Designing a minibinder against a Mesorhizobium ligase domain protein

A phenylalanine on a target strand sits at the heart of this site, offering a binder both an aromatic ring to cover and a backbone to pair with. The target is an L-amino acid ligase C-terminal domain-containing protein from an unclassified Mesorhizobium. All structures and binding effects described here are computed, and none has been measured.

Target sequence: MRRSHSQTAVARFLVPDREGTLDWIGGDNRAAAVSGVAEVKLYLEPKTPIVRNGDTGDLIGYVIAASPTRARADAILQRAVGLIDWSITPFST

Starting minibinder, 66 residues: MKYEFYLVNVNGRPYAVLERREGGKVKYFVIYPDGEVEFYDENDPVTAEEAREAMDEAAEELKKRQ

Backbone model:
Amino acid sequence: MRRSHSQTAVARFLVPDREGTLDWIGGDNRAAAVSGVAEVKLYLEPKTPIVRNGDTGDLIGYVIAASPTRARADAILQRAVGLIDWSITPFST
Amino acid sequence: MKYEFYLVNVNGRPYAVLERREGGKVKYFVIYPDGEVEFYDENDPVTAEEAREAMDEAAEELKKRQ
Repeated sequence: MRRSHSQTAVARFLVPDREGTLDWIGGDNRAAAVSGVAEVKLYLEPKTPIVRNGDTGDLIGYVIAASPTRARADAILQRAVGLIDWSITPFST
Repeated sequence: MKYEFYLVNVNGRPYAVLERREGGKVKYFVIYPDGEVEFYDENDPVTAEEAREAMDEAAEELKKRQ
């Protein structure tokens, strides 16, 4: 029997905190380099307008982490997400 | 293998749900308004591949509704 080496994955979308122009996104390369991060995906580029920041609105991207235990996968996810940051300049209405 | 996507209102806030059917079993991926994703199937760990598929499908479905 081959050894068991199942991985448990956890994930989180990166959701904007306001409407406006996405000025910059950073830390995604650092997050992707964290051991146990399976993927960091960004949907938006800088200077993209974010017009729907509410529930089920625009998405910036996501992070997936995997580890043999759920607790470790959760810790990895939190660490990786914490490295990602962005800036949004609000629109004038 | 087929995903069904729908929105569920809980106290006036929409949550996105992906429903995945596998050989008579049903798994749910719940996307909270703040982006947290919860997997409902404590007996079968979700793999990175399954998570990636679910995340990409959910994002595509959300784009269709904008």

That phenylalanine is target F13. Binder G35, on the fourth strand, pairs with its backbone, while binder I31, V37, M55 and A58 gather around it. Binder R13, D34, R52 and D56 form salt bridges with target D55, R12, E39 and K41, respectively. Replacements are always in the binder, and each design is built from and compared with the best so far, called the reference.

The first design combines G35A, A58E and Q66E, and ranks far worse. No reliable bound arrangement emerges, so there are no new contacts to read. Crowding at position 35 or a charge beside target F13 could be responsible.

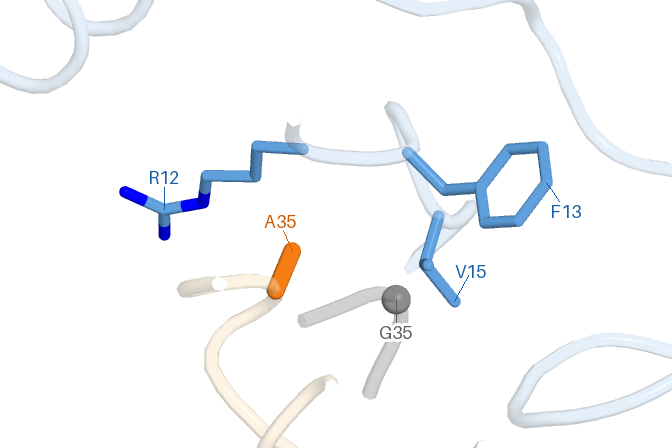
G35A beside target R12, F13 and V15, with the old side chain gray, the new one orange and target residues blue. Throughout, dashed lines are the polar contacts of just the one model drawn; the text counts only contacts that most of the models share.

With G35I, A51F and A58V, the predicted effect is strongly negative. In the binder helix, F51 extends its contact from target I64 to A9, V10 and A11, and V58 stays against target F13. However, the binder shifts, position 35 loses its backbone pairing, and binder D34 lets go of target R12. A branched side chain may not fit where glycine allows a close approach.

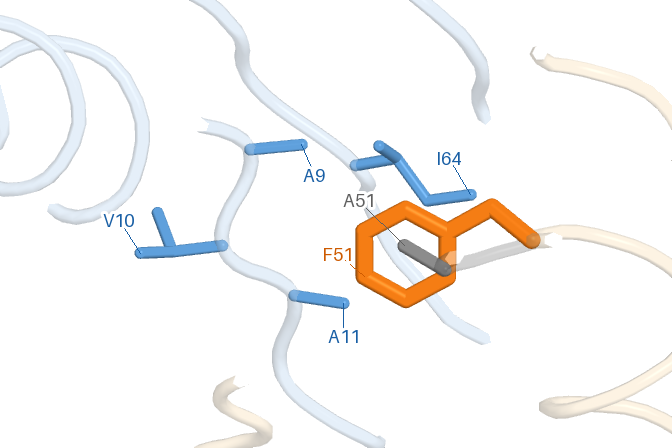
A51F with target A9, V10, A11 and I64.

A48V alone leaves predicted affinity about the same. The larger helix residue now rests on target A38, while binder D56 loses contact with target Y62, so gain and loss may cancel. The starting design remains the reference.

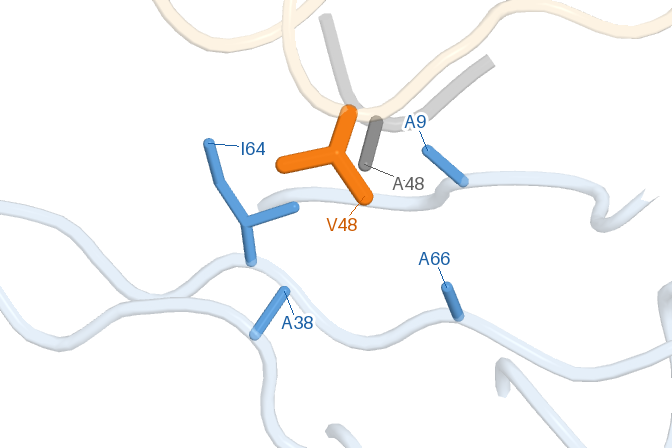
A48V with target A9, A38, I64 and A66.

Combining P14R, D34S and A48V improves the modelled interface. On the second strand, proline simply lies against target D55 and T56, whereas arginine hydrogen bonds to both, despite the nearby positive charge of target R52. Binder S34 gives up aspartate's bonds to target R12. Since A48V alone is neutral, the new hydrogen bonds are a plausible explanation, though P14R is not isolated. All three replacements enter the reference.

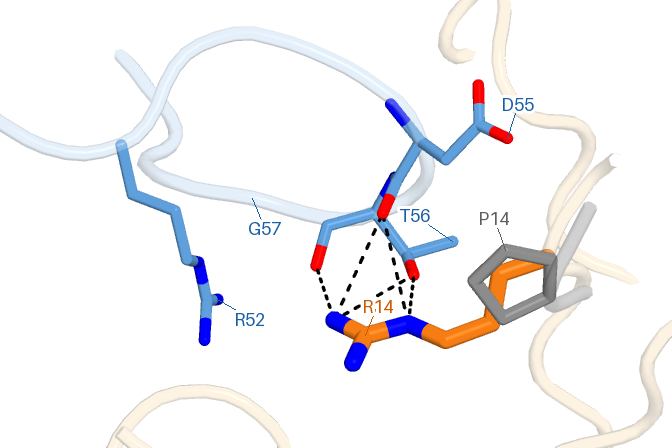
P14R with target R52, D55, T56 and G57.

R13H, V37A and R52V are predicted to destabilize the complex greatly. Histidine lacks arginine's salt bridge to target D55, and valine at 52 leaves target E39 for I64. Binder A37 gains a backbone bond with target A11 but no longer reaches F13. Both polar and nonpolar losses may contribute.

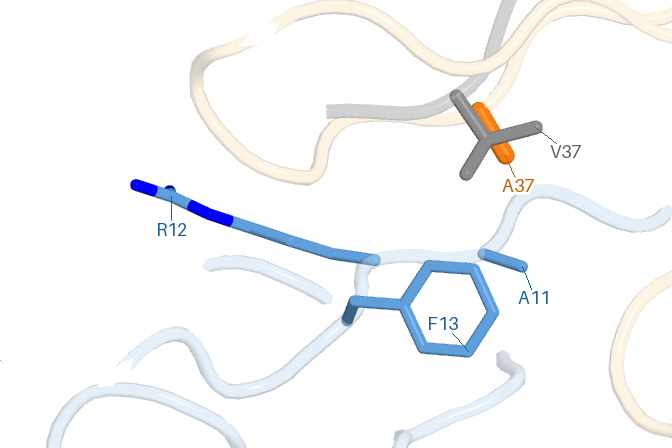
V37A with target A11, R12 and F13.

A design carrying P33K, V37A and R52W ranks far worse. Lysine in the loop forms a salt bridge with target D55, but binder R13 loses its own. Tryptophan lies on target Y62 instead of E39, and alanine again falls short of target F13. This design and the previous one both alter positions 37 and 52, so their effects cannot be separated.

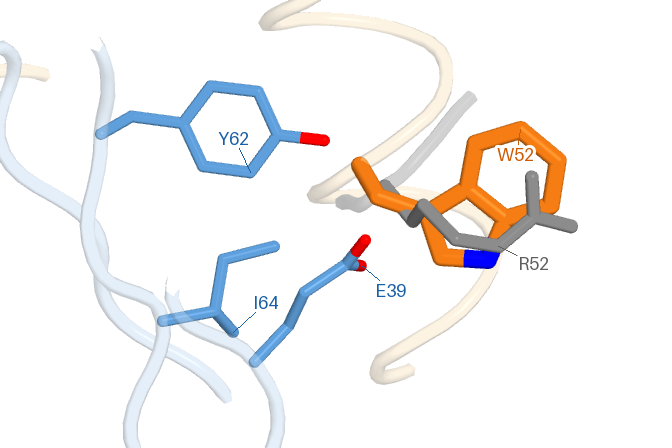
R52W with target E39, Y62 and I64.

For R13E, S34D and Q66F, predicted affinity is lower. Aspartate restores the bonds to target R12, but the terminal phenylalanine drops glutamine's hydrogen bond to target R52. Binder E13 loses target D55, and neighbouring binder R14 sheds contacts with it too. Repulsion between the carboxylates is a reasonable suspect.

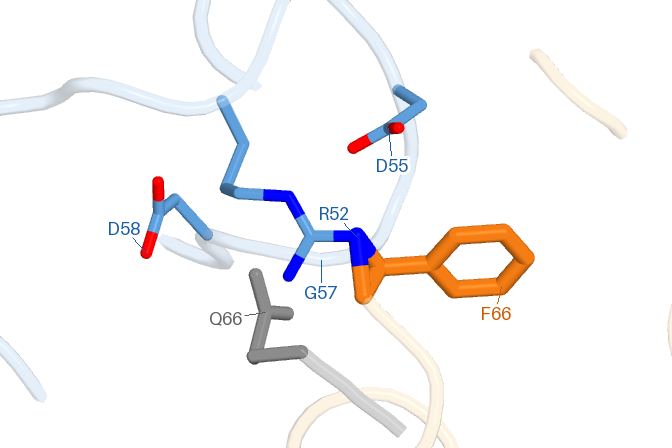
Q66F with target R52, D55, G57 and D58.

G12H, R14I and I31W have a negative predicted effect. Histidine, like glycine, only grazes target D55, and tryptophan keeps the contact with target F13, although binder V37 loses it. Binder I14 still bonds to target D55 through its backbone, but its side chain cannot donate hydrogen bonds as arginine's does, which may account for part of the decline.

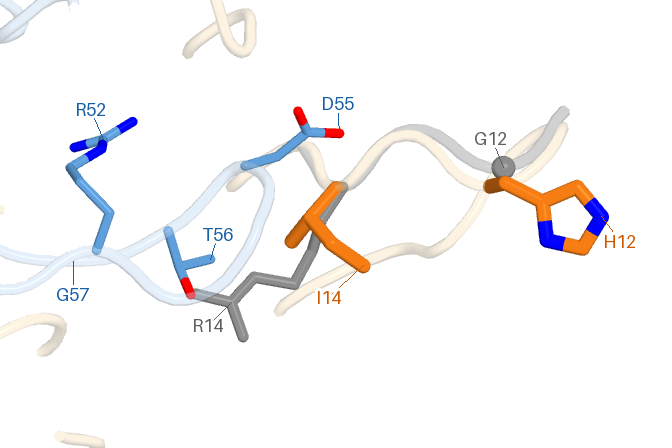
R14I and G12H with target R52, D55, T56 and G57.

Under G35I, P45T and L62D, the modelled interface deteriorates sharply. Isoleucine touches target F13, V15 and T56, yet the backbone pairing is gone. Threonine loosens the loop's contact with target T8, and aspartate hydrogen bonds to target T56 but abandons L59. Every design replacing G35 fares far worse, suggesting that glycine matters here, although other replacements always accompany the change.

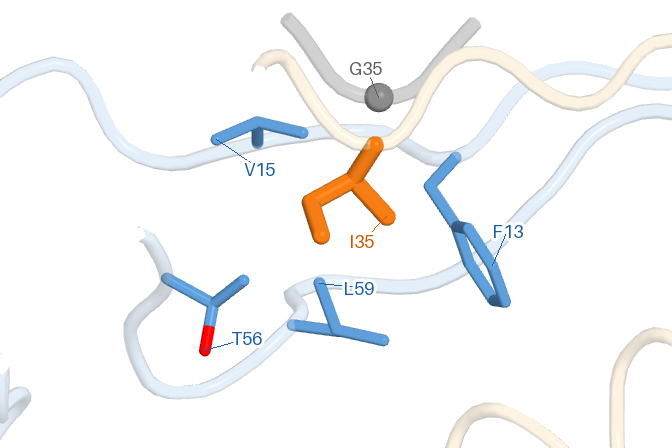
G35I with target F13, V15, T56 and L59.

Y15S, A59V and Q66Y give much lower predicted affinity. Valine adds contact with target F13, while tyrosine at 66 lies against target R52 and G57 without glutamine's hydrogen bond. Binder Y15 hardly meets the target and serine makes no lasting contact, yet binder R14 loses side-chain bonds to the target backbone. Perhaps Y15 helps hold its strand in position.

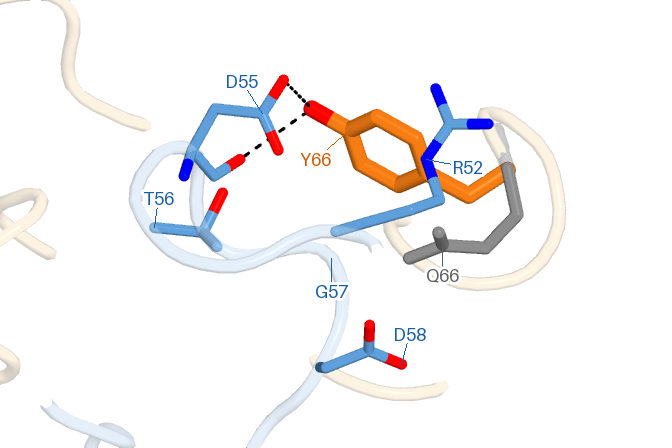
Q66Y with target R52, D55, T56, G57 and D58.

The combination R14Y, Y15E and V37I ranks worse. Isoleucine adds target R12 to the contacts valine makes, and glutamate has no stable partner on the target. Tyrosine at 14 retains only the backbone bond to target D55. As with R14I, the result is consistent with a preference for arginine's flexible hydrogen bond donor beside this target loop.

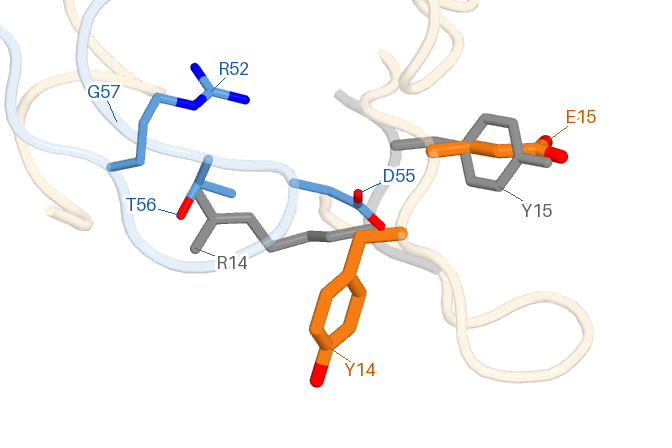
R14Y and Y15E with target R52, D55, T56 and G57.

M1P, D41P and D44E are predicted to stabilize the complex, and all are carried forward. None of these loop positions steadily contacts the target before or after, so their own contacts do not explain the gain. Elsewhere, binder E38 forms a salt bridge with target R70 and binder V48 reaches target I64. Proline may act indirectly by restricting the loop's shape.

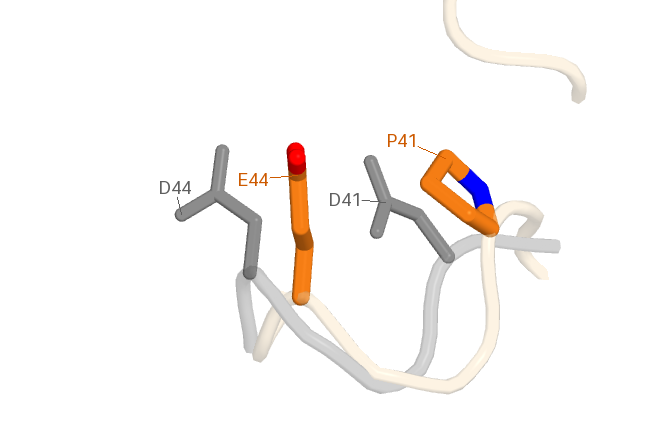
D41P and D44E, with no target residue near enough to be drawn.

The single replacement F39I has a positive predicted effect and joins the reference. Phenylalanine, on the fourth strand, by now only skims target A9, V10 and A11. Isoleucine instead lies against target R70 and hydrogen bonds to it through the backbone. The backbones of binder P41 and E42 also engage R70, and that of binder S34 engages target R12, while binder E38 loses its salt bridge. The smaller side chain seems to let the loop settle around the arginine, whose guanidinium group suits backbone carbonyls.

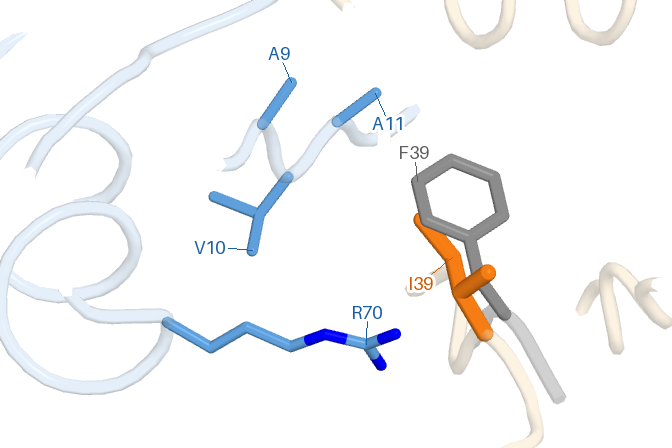
F39I with target A9, V10, A11 and R70.

I39L ranks about the same and is not kept. Leucine preserves the backbone bond to target R70 without isoleucine's close packing, which suggests that this packing is dispensable.

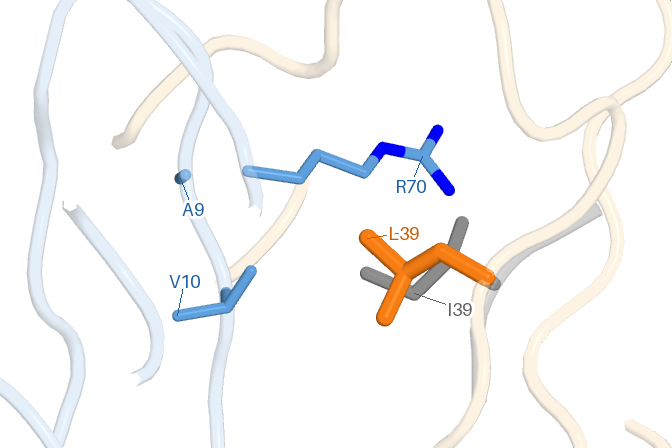
I39L with target A9, V10 and R70.

With E36L, P41V and E44I, predicted affinity falls steeply. Position 36 remains at the margin of target R12, but binder positions 39, 41 and 44 all lose their backbone bonds to target R70. Valine and isoleucine offer the same backbone carbonyls as the residues they replace, so a change in loop shape or placement is the likely cause.

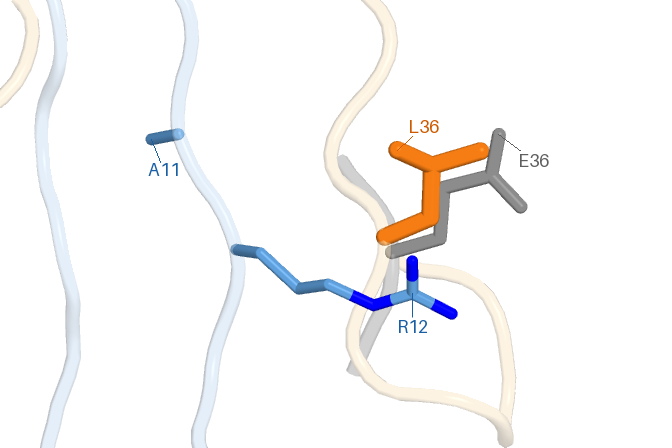
E36L with target A11 and R12.

I31M, E42R and A58V have little net predicted effect, and the reference stands. Methionine and valine maintain contact with target F13. Arginine keeps the backbone bond to target R70 despite bringing like charges together. Added packing elsewhere, such as binder V46 on target A9, may offset the lost salt bridge between binder R13 and target D55.

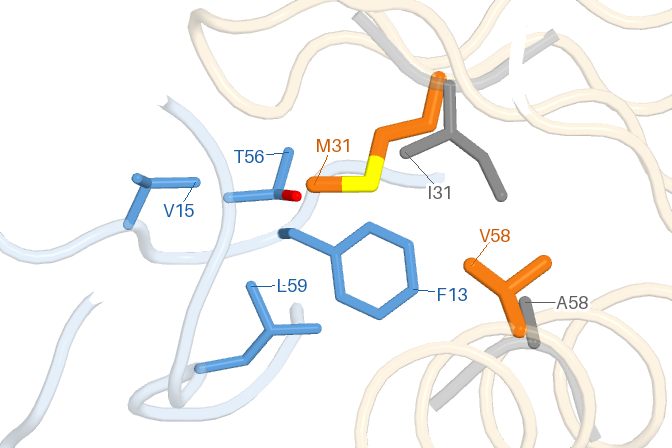
I31M and A58V with target F13, V15, T56 and L59.

The best design overall carries M1P, P14R, D34S, F39I, D41P, D44E and A48V. It ranks far better than the start, and its interface is predicted with confidence.

Final sequence: PKYEFYLVNVNGRRYAVLERREGGKVKYFVIYPSGEVEIYPENEPVTVEEAREAMDEAAEELKKRQ

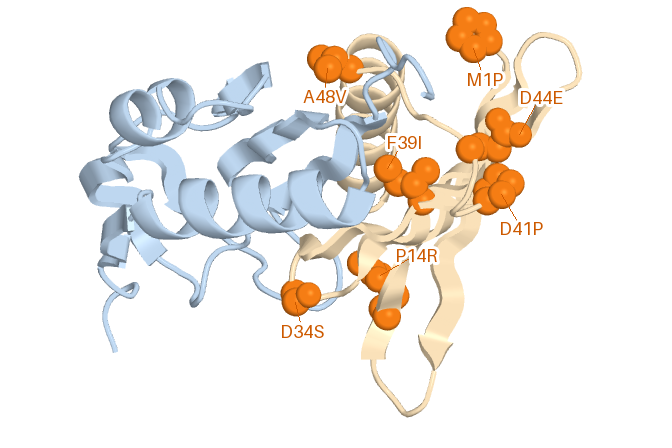
The whole final complex, with the target pale blue, the binder pale orange and side chains that differ from the start as orange spheres.

For this target, the predictions favor a binder that pairs with the backbone of target F13 through glycine at 35 and surrounds the ring with nonpolar side chains at 31, 37, 55 and 58. Methionine at 31 and valine at 58 appear tolerated. They also favor arginines at binder 13 and 14, facing target D55 and T56. Near target R70, they favor isoleucine or leucine over phenylalanine at binder 39, followed by a loop containing P41 and E44 that presents its backbone to the arginine.

The warnings are less certain because they come from combined replacements. The predictions disfavor designs that add a side chain at binder 35, shrink V37 while removing binder R52, place an acid opposite target D55, replace binder Y15, or put branched nonpolar residues at 41 and 44. Across these designs, extra nonpolar contact seldom appears to make up for lost backbone hydrogen bonds.